# Side-chain replacements in an antibody against a bacteriocin immunity protein

The surface this antibody covers is a mostly helical patch on a bacteriocin immunity protein from Companilactobacillus. It mixes hydrophobic side chains with polar and charged ones.

Target sequence: MNEKKLFSEINRACANPEIERDIEIRSSLLKFARQLEDGTNYKLICVRLSNYISFYLASHWLRAPQALLDLGQDIKDDADEYRGVTSGDVLVDGILS

Starting antibody Fv: VH: QVQLQESGPGLVKPSETLSLTCTVSGFTVGDNDWHWVRQAPGKGLEWLGVIDDEGDTYYNTPFTSRLTISVDTSKNQFSLKLSSVTAADTAVYYCARERLSYFDHWGQGTLVTVSS VL: EIVLTQSPDFQSVTPKEKVTITCRASQSVGLLLHWYQQKPDQSPKLLIKHATELASGIPSRFSGSGSGTDFTLTINSLEAEDAATYYCQQDTGGVFTFGQGTKLEIK

Co-folded model of the target and the binder:
């Protein structure tokens, strides 16, 4: 995964019909895309996005659009790698803001 | 301050090779994706190709046999060579930087005329 | 290759009126559709990125909309300096293409 691939993955998810129709999911994904474009470390964005997906599942009885779950799988290794390096000092604010 | 500046001969004879250089300041050439785009007089924009931050090149289909894009990291430059030119290759040539799918910085353009 | 078809090719417009330019992609490009303005003898200038996002320094009278295959650039109150040629651009599948351009003139 790299910055350009992550950005493309987020766009592909936003264009998926299930997500495109869901303004809350789409709005959240676009926020992460803007953070990425503004120069935030892409692995940190992977962490924030992974945490958002986990929160979404917890609040929706473990149900989510398949495109959102697929995105979560694609970013998982980079998110886990970043968590192992930084001890999670940005986990709380980046998920829900 | 970011600047892209095209340079090279403004006149090239048919069947010869068109050669241009883009000099980059404000970015490290090896860390970015660099494109060439051209515009024939009175016509629209035409994408030629890209060299990415790993040094891999991708060319628009009509140009795959004639186009070479390369990087010189020591001079912070990237270059275009287009072989076997004809009058149809007369155009303004732009270098451009890609940021996440779009071109955020362009050179000022240089006119290359292919004529006997 | 994804073809971008703009409409109209040319438009003559009265100042302060609303202008709409469309771009249709032959296949879905998601949100990866961008708009450029090019004035005579100048390089293209980014106006709209990712379908709807205004580029830095671009006046708020410019806006973009659409996703997938159908996109629109809108100028809500045309100014004299908006006389230019406008291009859409995409890169889905790794091949970059531009629309054929829309030339805008002031009446």
């Amino acid at each position: 995964m790299n910055e350009k691939k992550l950005f493309s993955e987020i766009n592909r998810a936003c264009a998926n019909p299930e997500i495109e129709r869901d303004i809350e999911i789409r709005s959240s994904l676009l926020k992460f895309a803007r953070q990425l474009e503004d120069g935030t470390n892409y692995k940190l964005i992977c962490v924030r996005l992974s945490n958002y997906i986990s929160f979404y599942l917890a609040s929706h009885w473990l149900r989510a659009p398949q495109a959102l779950l697929d995105l979560g799988q694609d970013i998982k290794d980079d998110a886990d790698e970043y968590r192992g390096v930084t001890s999670g000092d940005v986990l709380v604010d980046g998920i829900l803001s | 301050q970011v600047q892209l500046q095209e340079s090279g001969p403004g006149l090239v004879k048919p069947s010869e090779t068109l050669s241009l250089t883009c000099t980059v300041s404000g970015f490290t050439v090896g860390d970015n994706d660099w494109h060439w785009v051209r515009q024939a007089p009175g016509k629209g924009l035409e994408w030629l190709g890209v060299i990415d931050d790993e040094g891999d090149t991708y060319y628009n289909t009509p140009f795959t046999s004639r186009l070479t894009i390369s990087v010189d990291t020591s001079k912070n430059q990237f270059s275009l060579k287009l072989s076997s030119v004809t009058a149809a290759d007369t155009a303004v040539y732009y270098c451009a930087r890609e940021r996440l799918s779009y071109f955020d910085h362009w050179g000022q353009g240089t006119l290359v005329t292919v004529s006997s | 290759e994804i073809v971008l078809t703009q409409s109209p090719d040319f438009q003559s417009v009265t100042p302060k009126e609303k202008v709409t330019i469309t771009c249709r992609a032959s296949q879905s490009v998601g949100l990866l559709l961008h708009w450029y303005q090019q004035k005579p003898d100048q390089s293209p200038k980014l106006l709209i990125k990712h379908a709807t996002e205004l580029a830095s320094g671009i006046p708020s009278r410019f806006s973009g909309s659409g996703s997938g295959t159908d996109f629109t650039l809108t100028i809500n109150s045309l100014e004299a300096e908006d006389a230019a040629t406008y291009y859409c651009q995409q890169d889905t599948g790794g091949v970059f293409t531009f629309g054929q351009g829309t030339k805008l003139e002031i009446k």

Heavy-chain residues carry the prefix H:, light-chain residues L:, and target residues no prefix. Numbering runs sequentially along each chain and follows no antibody scheme. Each step alters the template, meaning the best design so far, and is judged against it. All structures and binding effects here are computed, and none is measured at the bench.

Step 1. Computationally, the binder carrying H:L100->N and L:E53->M binds less favorably than the template. H:L100, in CDR-H3, rests against F7 and E37, while L:E53, in CDR-L2, lies near the like charge of E37. The variant cannot be placed reliably on the target, so its contacts are unknown. Losing hydrophobic packing may outweigh any relief of repulsion, but the two effects are not separated here. Neither replacement is kept.

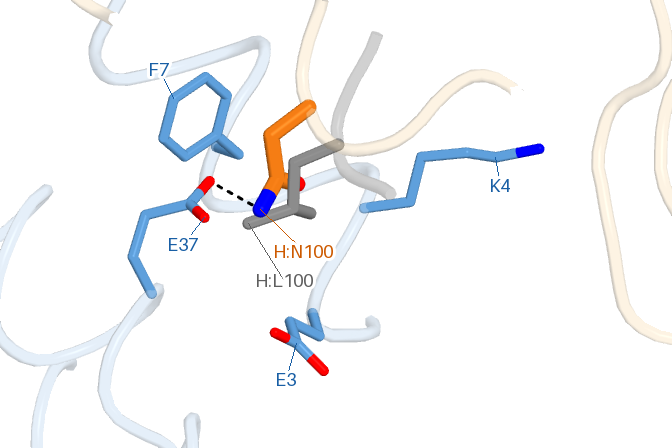
H:L100->N near E3, K4, F7 and E37, with the old side chain gray, the new one orange and target residues blue. Throughout, dashed lines are the polar contacts of just the one model drawn; the discussion ignores those that don't recur across predictions.

Step 2. With L:G30->Q and L:H50->F, predicted binding holds about steady versus the template. In CDR-L1, glycine only grazes N11 and A15, whereas glutamine lies against both and against R12. In CDR-L2, phenylalanine meets F7 and E37 just as histidine does. The added contact brings the pair no net benefit, and the template stays.

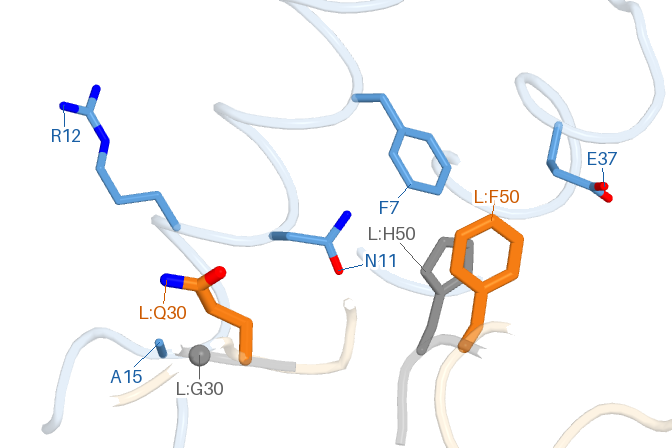
L:G30->Q and L:H50->F with F7, N11, R12, A15 and E37.

Step 3. What H:L100->Q does to modelled binding is reduce it. Leucine's packing on F7 and E37 gives way to an uncertain binding arrangement. This time the heavy-chain position changes alone, and the result suggests that a polar amide is a poor substitute for hydrocarbon beside the F7 ring. Leucine remains.

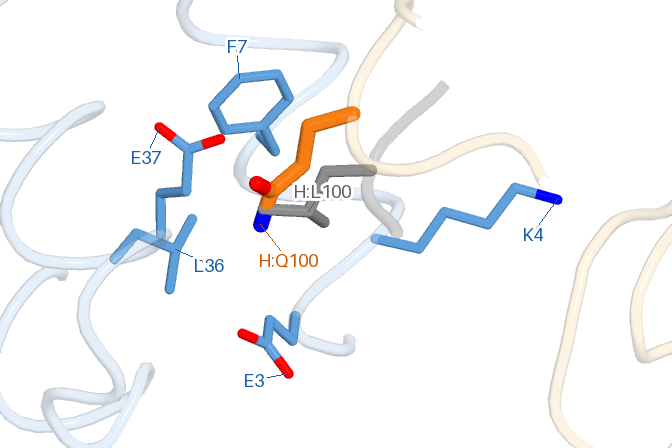
H:L100->Q with E3, K4, F7, L36 and E37.

Step 4. Per the model, H:L100->R probably lowers affinity for the target. A positive charge might seem to suit nearby E3 and E37, but no dependable structure emerges to show such a pairing. Arginine presumably cannot reproduce the compact, nonpolar fit of leucine against F7 and E37, and it is not kept.

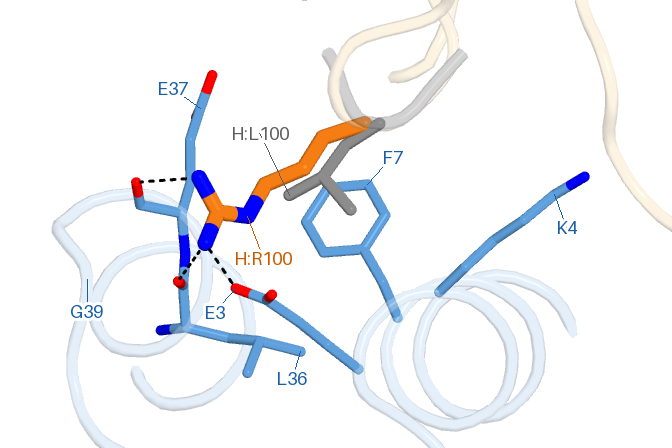
H:L100->R with E3, K4, F7, L36, E37 and G39.

Step 5. Relative to the template, L:L31->F makes the antibody a far better predicted binder. Leucine at this CDR-L1 position touches only the target's L30. Phenylalanine also reaches F7, N11, C14 and A33, and the backbones of both L:F31 and L:V29 gain hydrogen bonds to N11. The broad ring appears to fill a largely hydrophobic hollow and help seat the loop. This variant becomes the template.

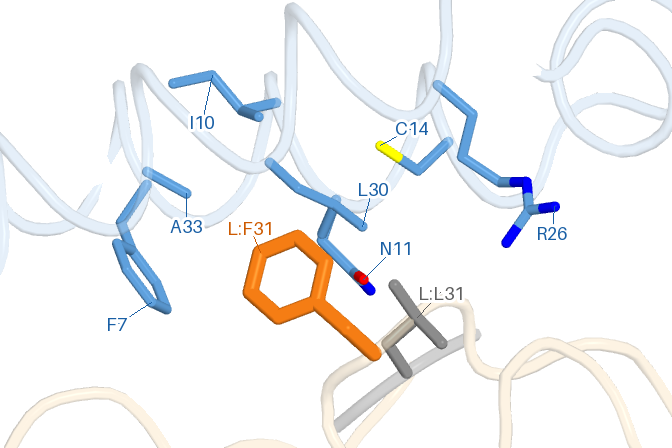
L:L31->F with the target's F7, I10, N11, C14, R26, L30 and A33.

Step 6. Under L:F31->P, computed affinity goes down sharply. The well-defined seat of phenylalanine is replaced by a placement too doubtful to interpret. Proline lacks both the aromatic ring and a backbone NH, and it restricts loop shape, so packing and hydrogen bonding to N11 could both suffer. The template keeps phenylalanine.

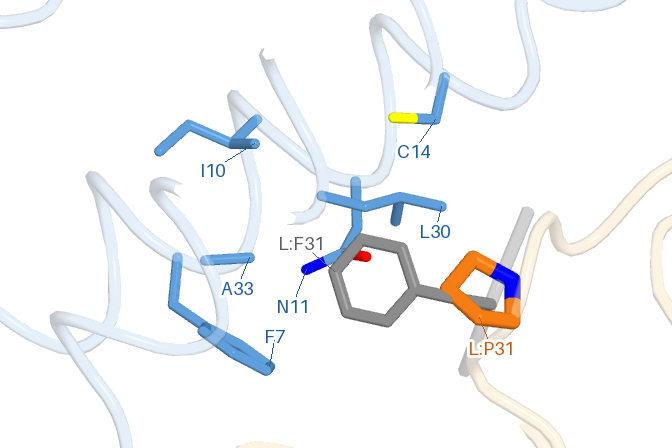
L:F31->P with the target's F7, I10, N11, C14, L30 and A33.

Step 7. In the calculation, the binder carrying L:S28->Y compares unfavorably with the template. Serine, in CDR-L1, sits against A15 and hydrogen-bonds to E20. Tyrosine preserves only the A15 contact. Both have a hydroxyl, but tyrosine holds it much farther from the backbone, probably out of position for the carboxylate. Serine stays.

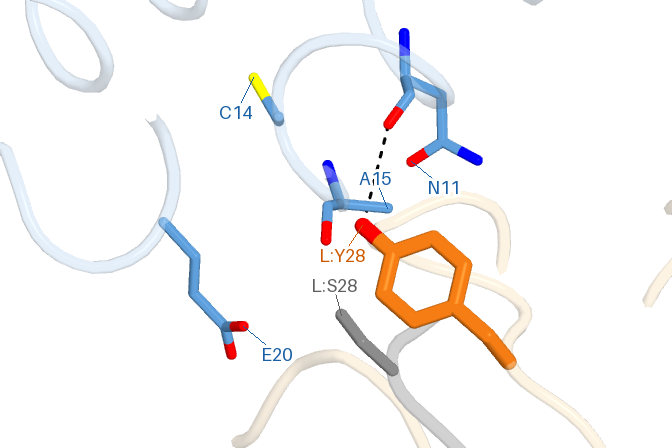
L:S28->Y with N11, C14, A15 and E20.

Step 8. With L:F31->Y, modelled binding deteriorates versus the template. Of phenylalanine's partners, tyrosine retains only C14, and the backbone bond from this position to N11 disappears. Elsewhere, E20 bonds to L:S67 instead of L:S28, and L:D91 gains a salt bridge with K4. The hollow may tolerate the added hydroxyl poorly, forcing the interface to shift. The replacement is dropped.

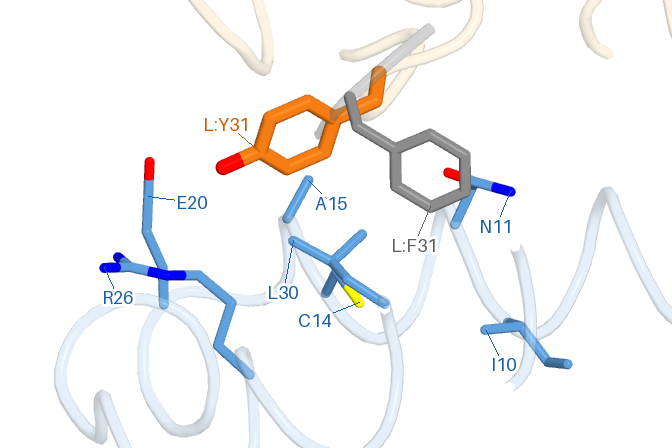
L:F31->Y with the target's I10, N11, C14, A15, E20, R26 and L30.

Step 9. What H:G30->S and L:E53->T together do to predicted binding is essentially nothing. The CDR-H1 position has no lasting target contact with either residue. L:E53 packs against R34 and forms a salt bridge with it, but also lies near E37; threonine merely brushes R34. The backbone of L:G68 gains a hydrogen bond to E20. Giving up an attraction and a repulsion together may roughly cancel out, and the template is unchanged.

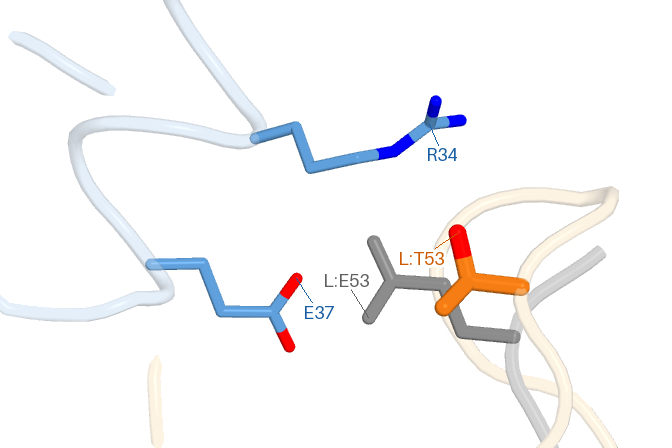
L:E53->T with R34 and E37.

Step 10. Per the model, L:F31->I probably lowers affinity by a wide margin. No trustworthy arrangement is found to compare with phenylalanine's broad packing. Isoleucine is hydrophobic, but shorter and branched close to the backbone. Given that leucine also ranks far below phenylalanine, the site seems to need the reach and flatness of a ring. Phenylalanine is retained.

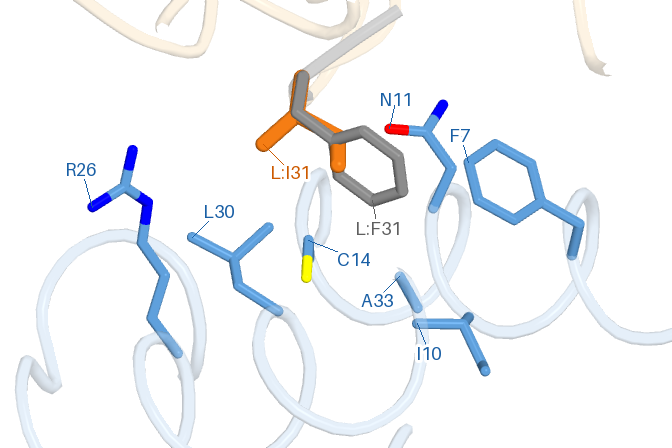
L:F31->I with the target's F7, I10, N11, C14, R26, L30 and A33.

Step 11. Relative to the template, H:Y58->N is predicted to give a better binder. Neither tyrosine nor asparagine at this CDR-H2 position makes steady contact with the target, so the contacts do not explain the gain. The replacement is carried forward into the template.

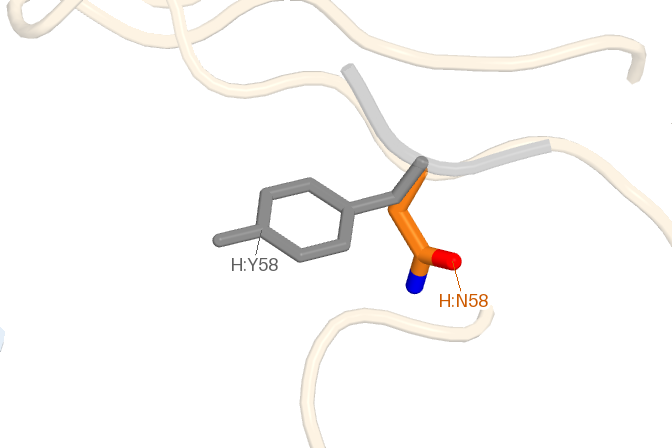
H:Y58->N, with no target residue close enough to be drawn.

Step 12. Under L:G30->N, expected affinity falls steeply. Where glycine lightly touches N11 and A15, asparagine hydrogen-bonds to N11 and R26. However, L:S28 loses its bond to E20, and L:V29 and L:F31 lose their backbone bonds to N11. The new side chain seems to make its own contacts by unseating its neighbors. Glutamine is tolerated here in step 2, but alongside another replacement and on a template without those backbone bonds. Glycine stays.

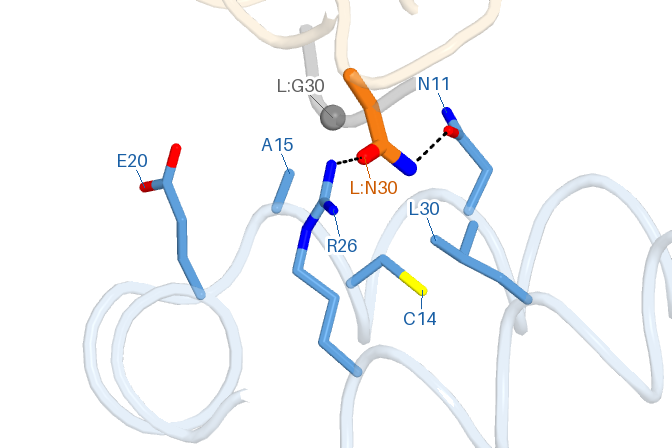
L:G30->N with the target's N11, C14, A15, E20, R26 and L30.

Step 13. Computationally, the binder carrying L:V29->I binds comparably to the template. Either residue at this CDR-L1 position hydrogen-bonds to N11 through its backbone, which is probably why an extra carbon in the side chain matters little. The template keeps valine.

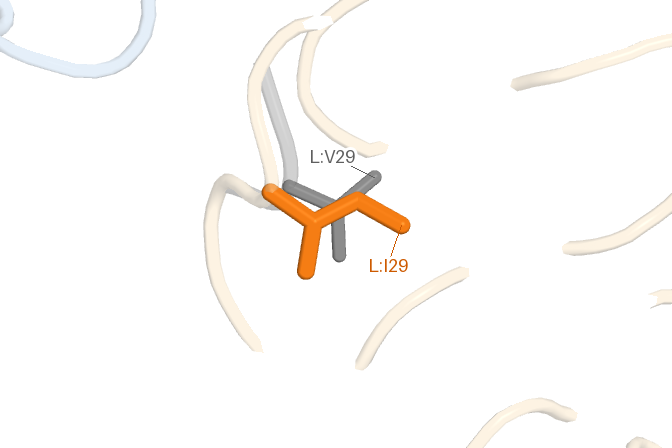
L:V29->I, shown without target residues because none is near enough to draw.

Step 14. With L:L32->W, predicted binding deteriorates severely. Leucine, in CDR-L1, lies against F7 and N11, and tryptophan touches both as well as S8. No lost contact at this position accounts for the drop. One plausible reading is that the bulky indole crowds the region where neighboring L:F31 meets the same residues. The variant is set aside.

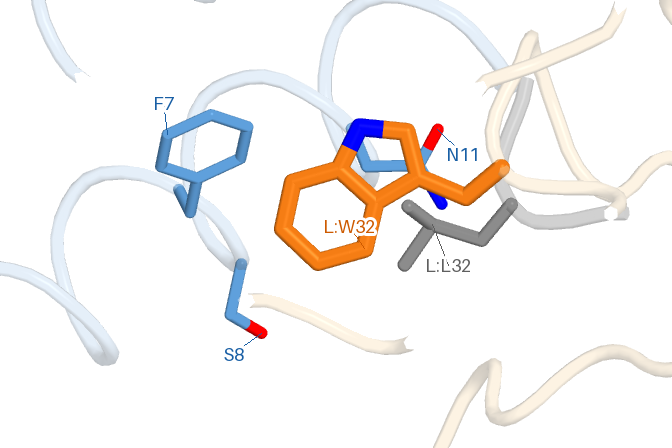
L:L32->W with F7, S8 and N11.

Step 15. What H:L100->Q does to computed binding, on the current template, is reduce it greatly. Unlike in step 3, the contacts can be read: glutamine packs on F7 and E37 as leucine does, and adds a hydrogen bond to E3. That bond apparently fails to repay the cost of drawing a polar group out of water into a site suited to hydrocarbon. Leucine again remains.

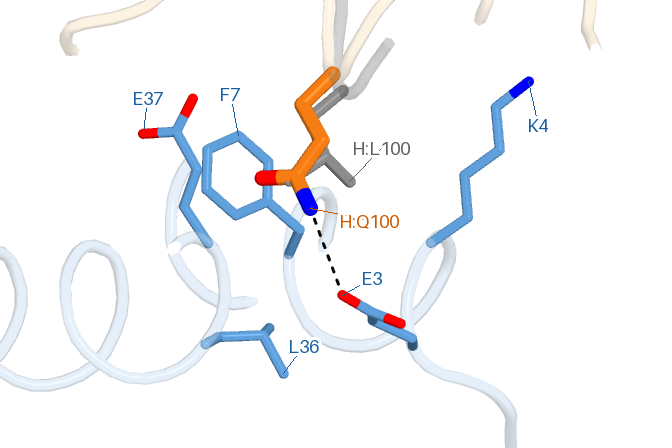
H:L100->Q beside E3, K4, F7, L36 and E37.

Step 16. Per the model, L:L32->V probably boosts affinity for the target. Valine keeps leucine's contact with N11 but gives up F7, and L:E53 stops packing against R34. These losses do not themselves explain a gain. Taken with the tryptophan result, however, they suggest that a smaller side chain lets the loop settle more comfortably. Valine joins the template.

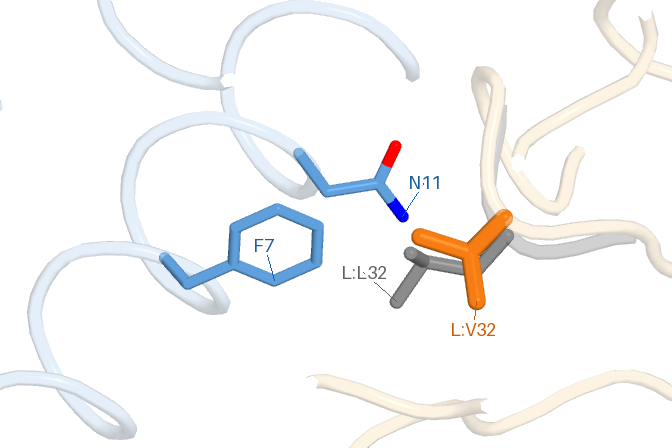
L:L32->V with F7 and N11.

Step 17. Relative to the template, H:D33->W with H:Y102->K makes a better binder in the prediction. In CDR-H1, aspartate's salt bridge with K4 gives way to tryptophan packing against that lysine. In CDR-H3, lysine keeps tyrosine's packing on E37 and exchanges its hydrogen bond for a salt bridge. Elsewhere, L:D91 pairs with K4, H:R99 bonds to the backbone of L36, H:L100 gains contact with L36, and L:H50 leaves F7. Better charge pairing and added packing may both contribute, but neither replacement can be credited alone. Both are kept.

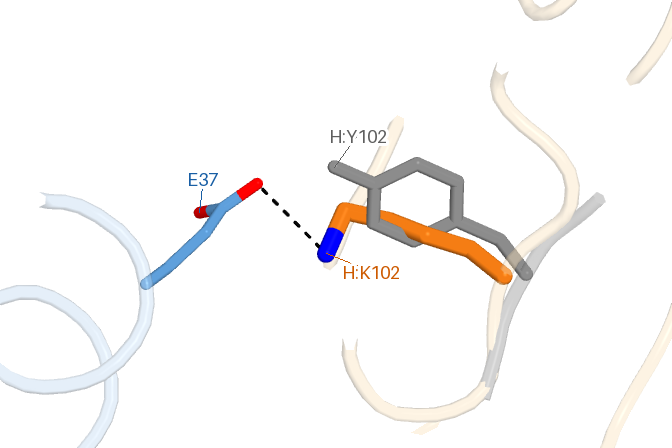
H:Y102->K with E37.

The best design overall combines L:L31->F, H:Y58->N, L:L32->V, H:D33->W and H:Y102->K. It is predicted to bind far better than the start, and its interface is modelled with confidence. In this structure L:V32 does touch F7, and L:E53 packs against R34, so the contact losses of step 16 do not persist.

Final antibody Fv: VH: QVQLQESGPGLVKPSETLSLTCTVSGFTVGDNWWHWVRQAPGKGLEWLGVIDDEGDTNYNTPFTSRLTISVDTSKNQFSLKLSSVTAADTAVYYCARERLSKFDHWGQGTLVTVSS VL: EIVLTQSPDFQSVTPKEKVTITCRASQSVGFVLHWYQQKPDQSPKLLIKHATELASGIPSRFSGSGSGTDFTLTINSLEAEDAATYYCQQDTGGVFTFGQGTKLEIK

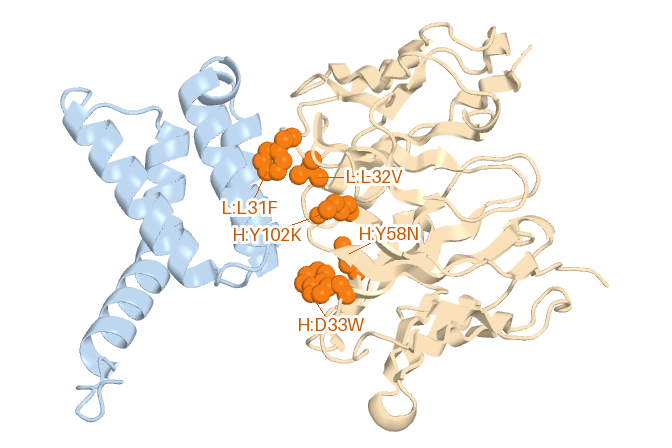
The whole final complex, with the target pale blue, the binder pale orange and side chains that differ from the start as orange spheres.

The predictions favor a binder with two hydrophobic anchors around F7. One is L:F31, whose plain aromatic ring also lies against the target's I10, N11, C14, L30 and A33; leucine, isoleucine, proline and tyrosine all rank lower. The other is H:L100, where leucine outperforms the polar and charged alternatives tried. Around L:F31, the predictions favor small residues and intact hydrogen bonds: L:S28 to reach E20, L:G30 to leave the backbone bonds to N11 undisturbed, and a compact L:V32.

Around those anchors, the favored design answers the target's charges. H:R99 pairs with E3, H:E98 and L:D91 with K4, and H:K102 and framework residue L:K49 with E37. H:W33 packs on K4, though it is supported only jointly with H:K102, and H:N58 helps for no visible reason. L:V29 accepts isoleucine, and L:H50 and L:E53 look tolerant in paired replacements. The changes to avoid, by these predictions, are polarity at either anchor, bulk at L:S28 or L:V32, and new side-chain contacts that cost CDR-L1 its existing hydrogen bonds.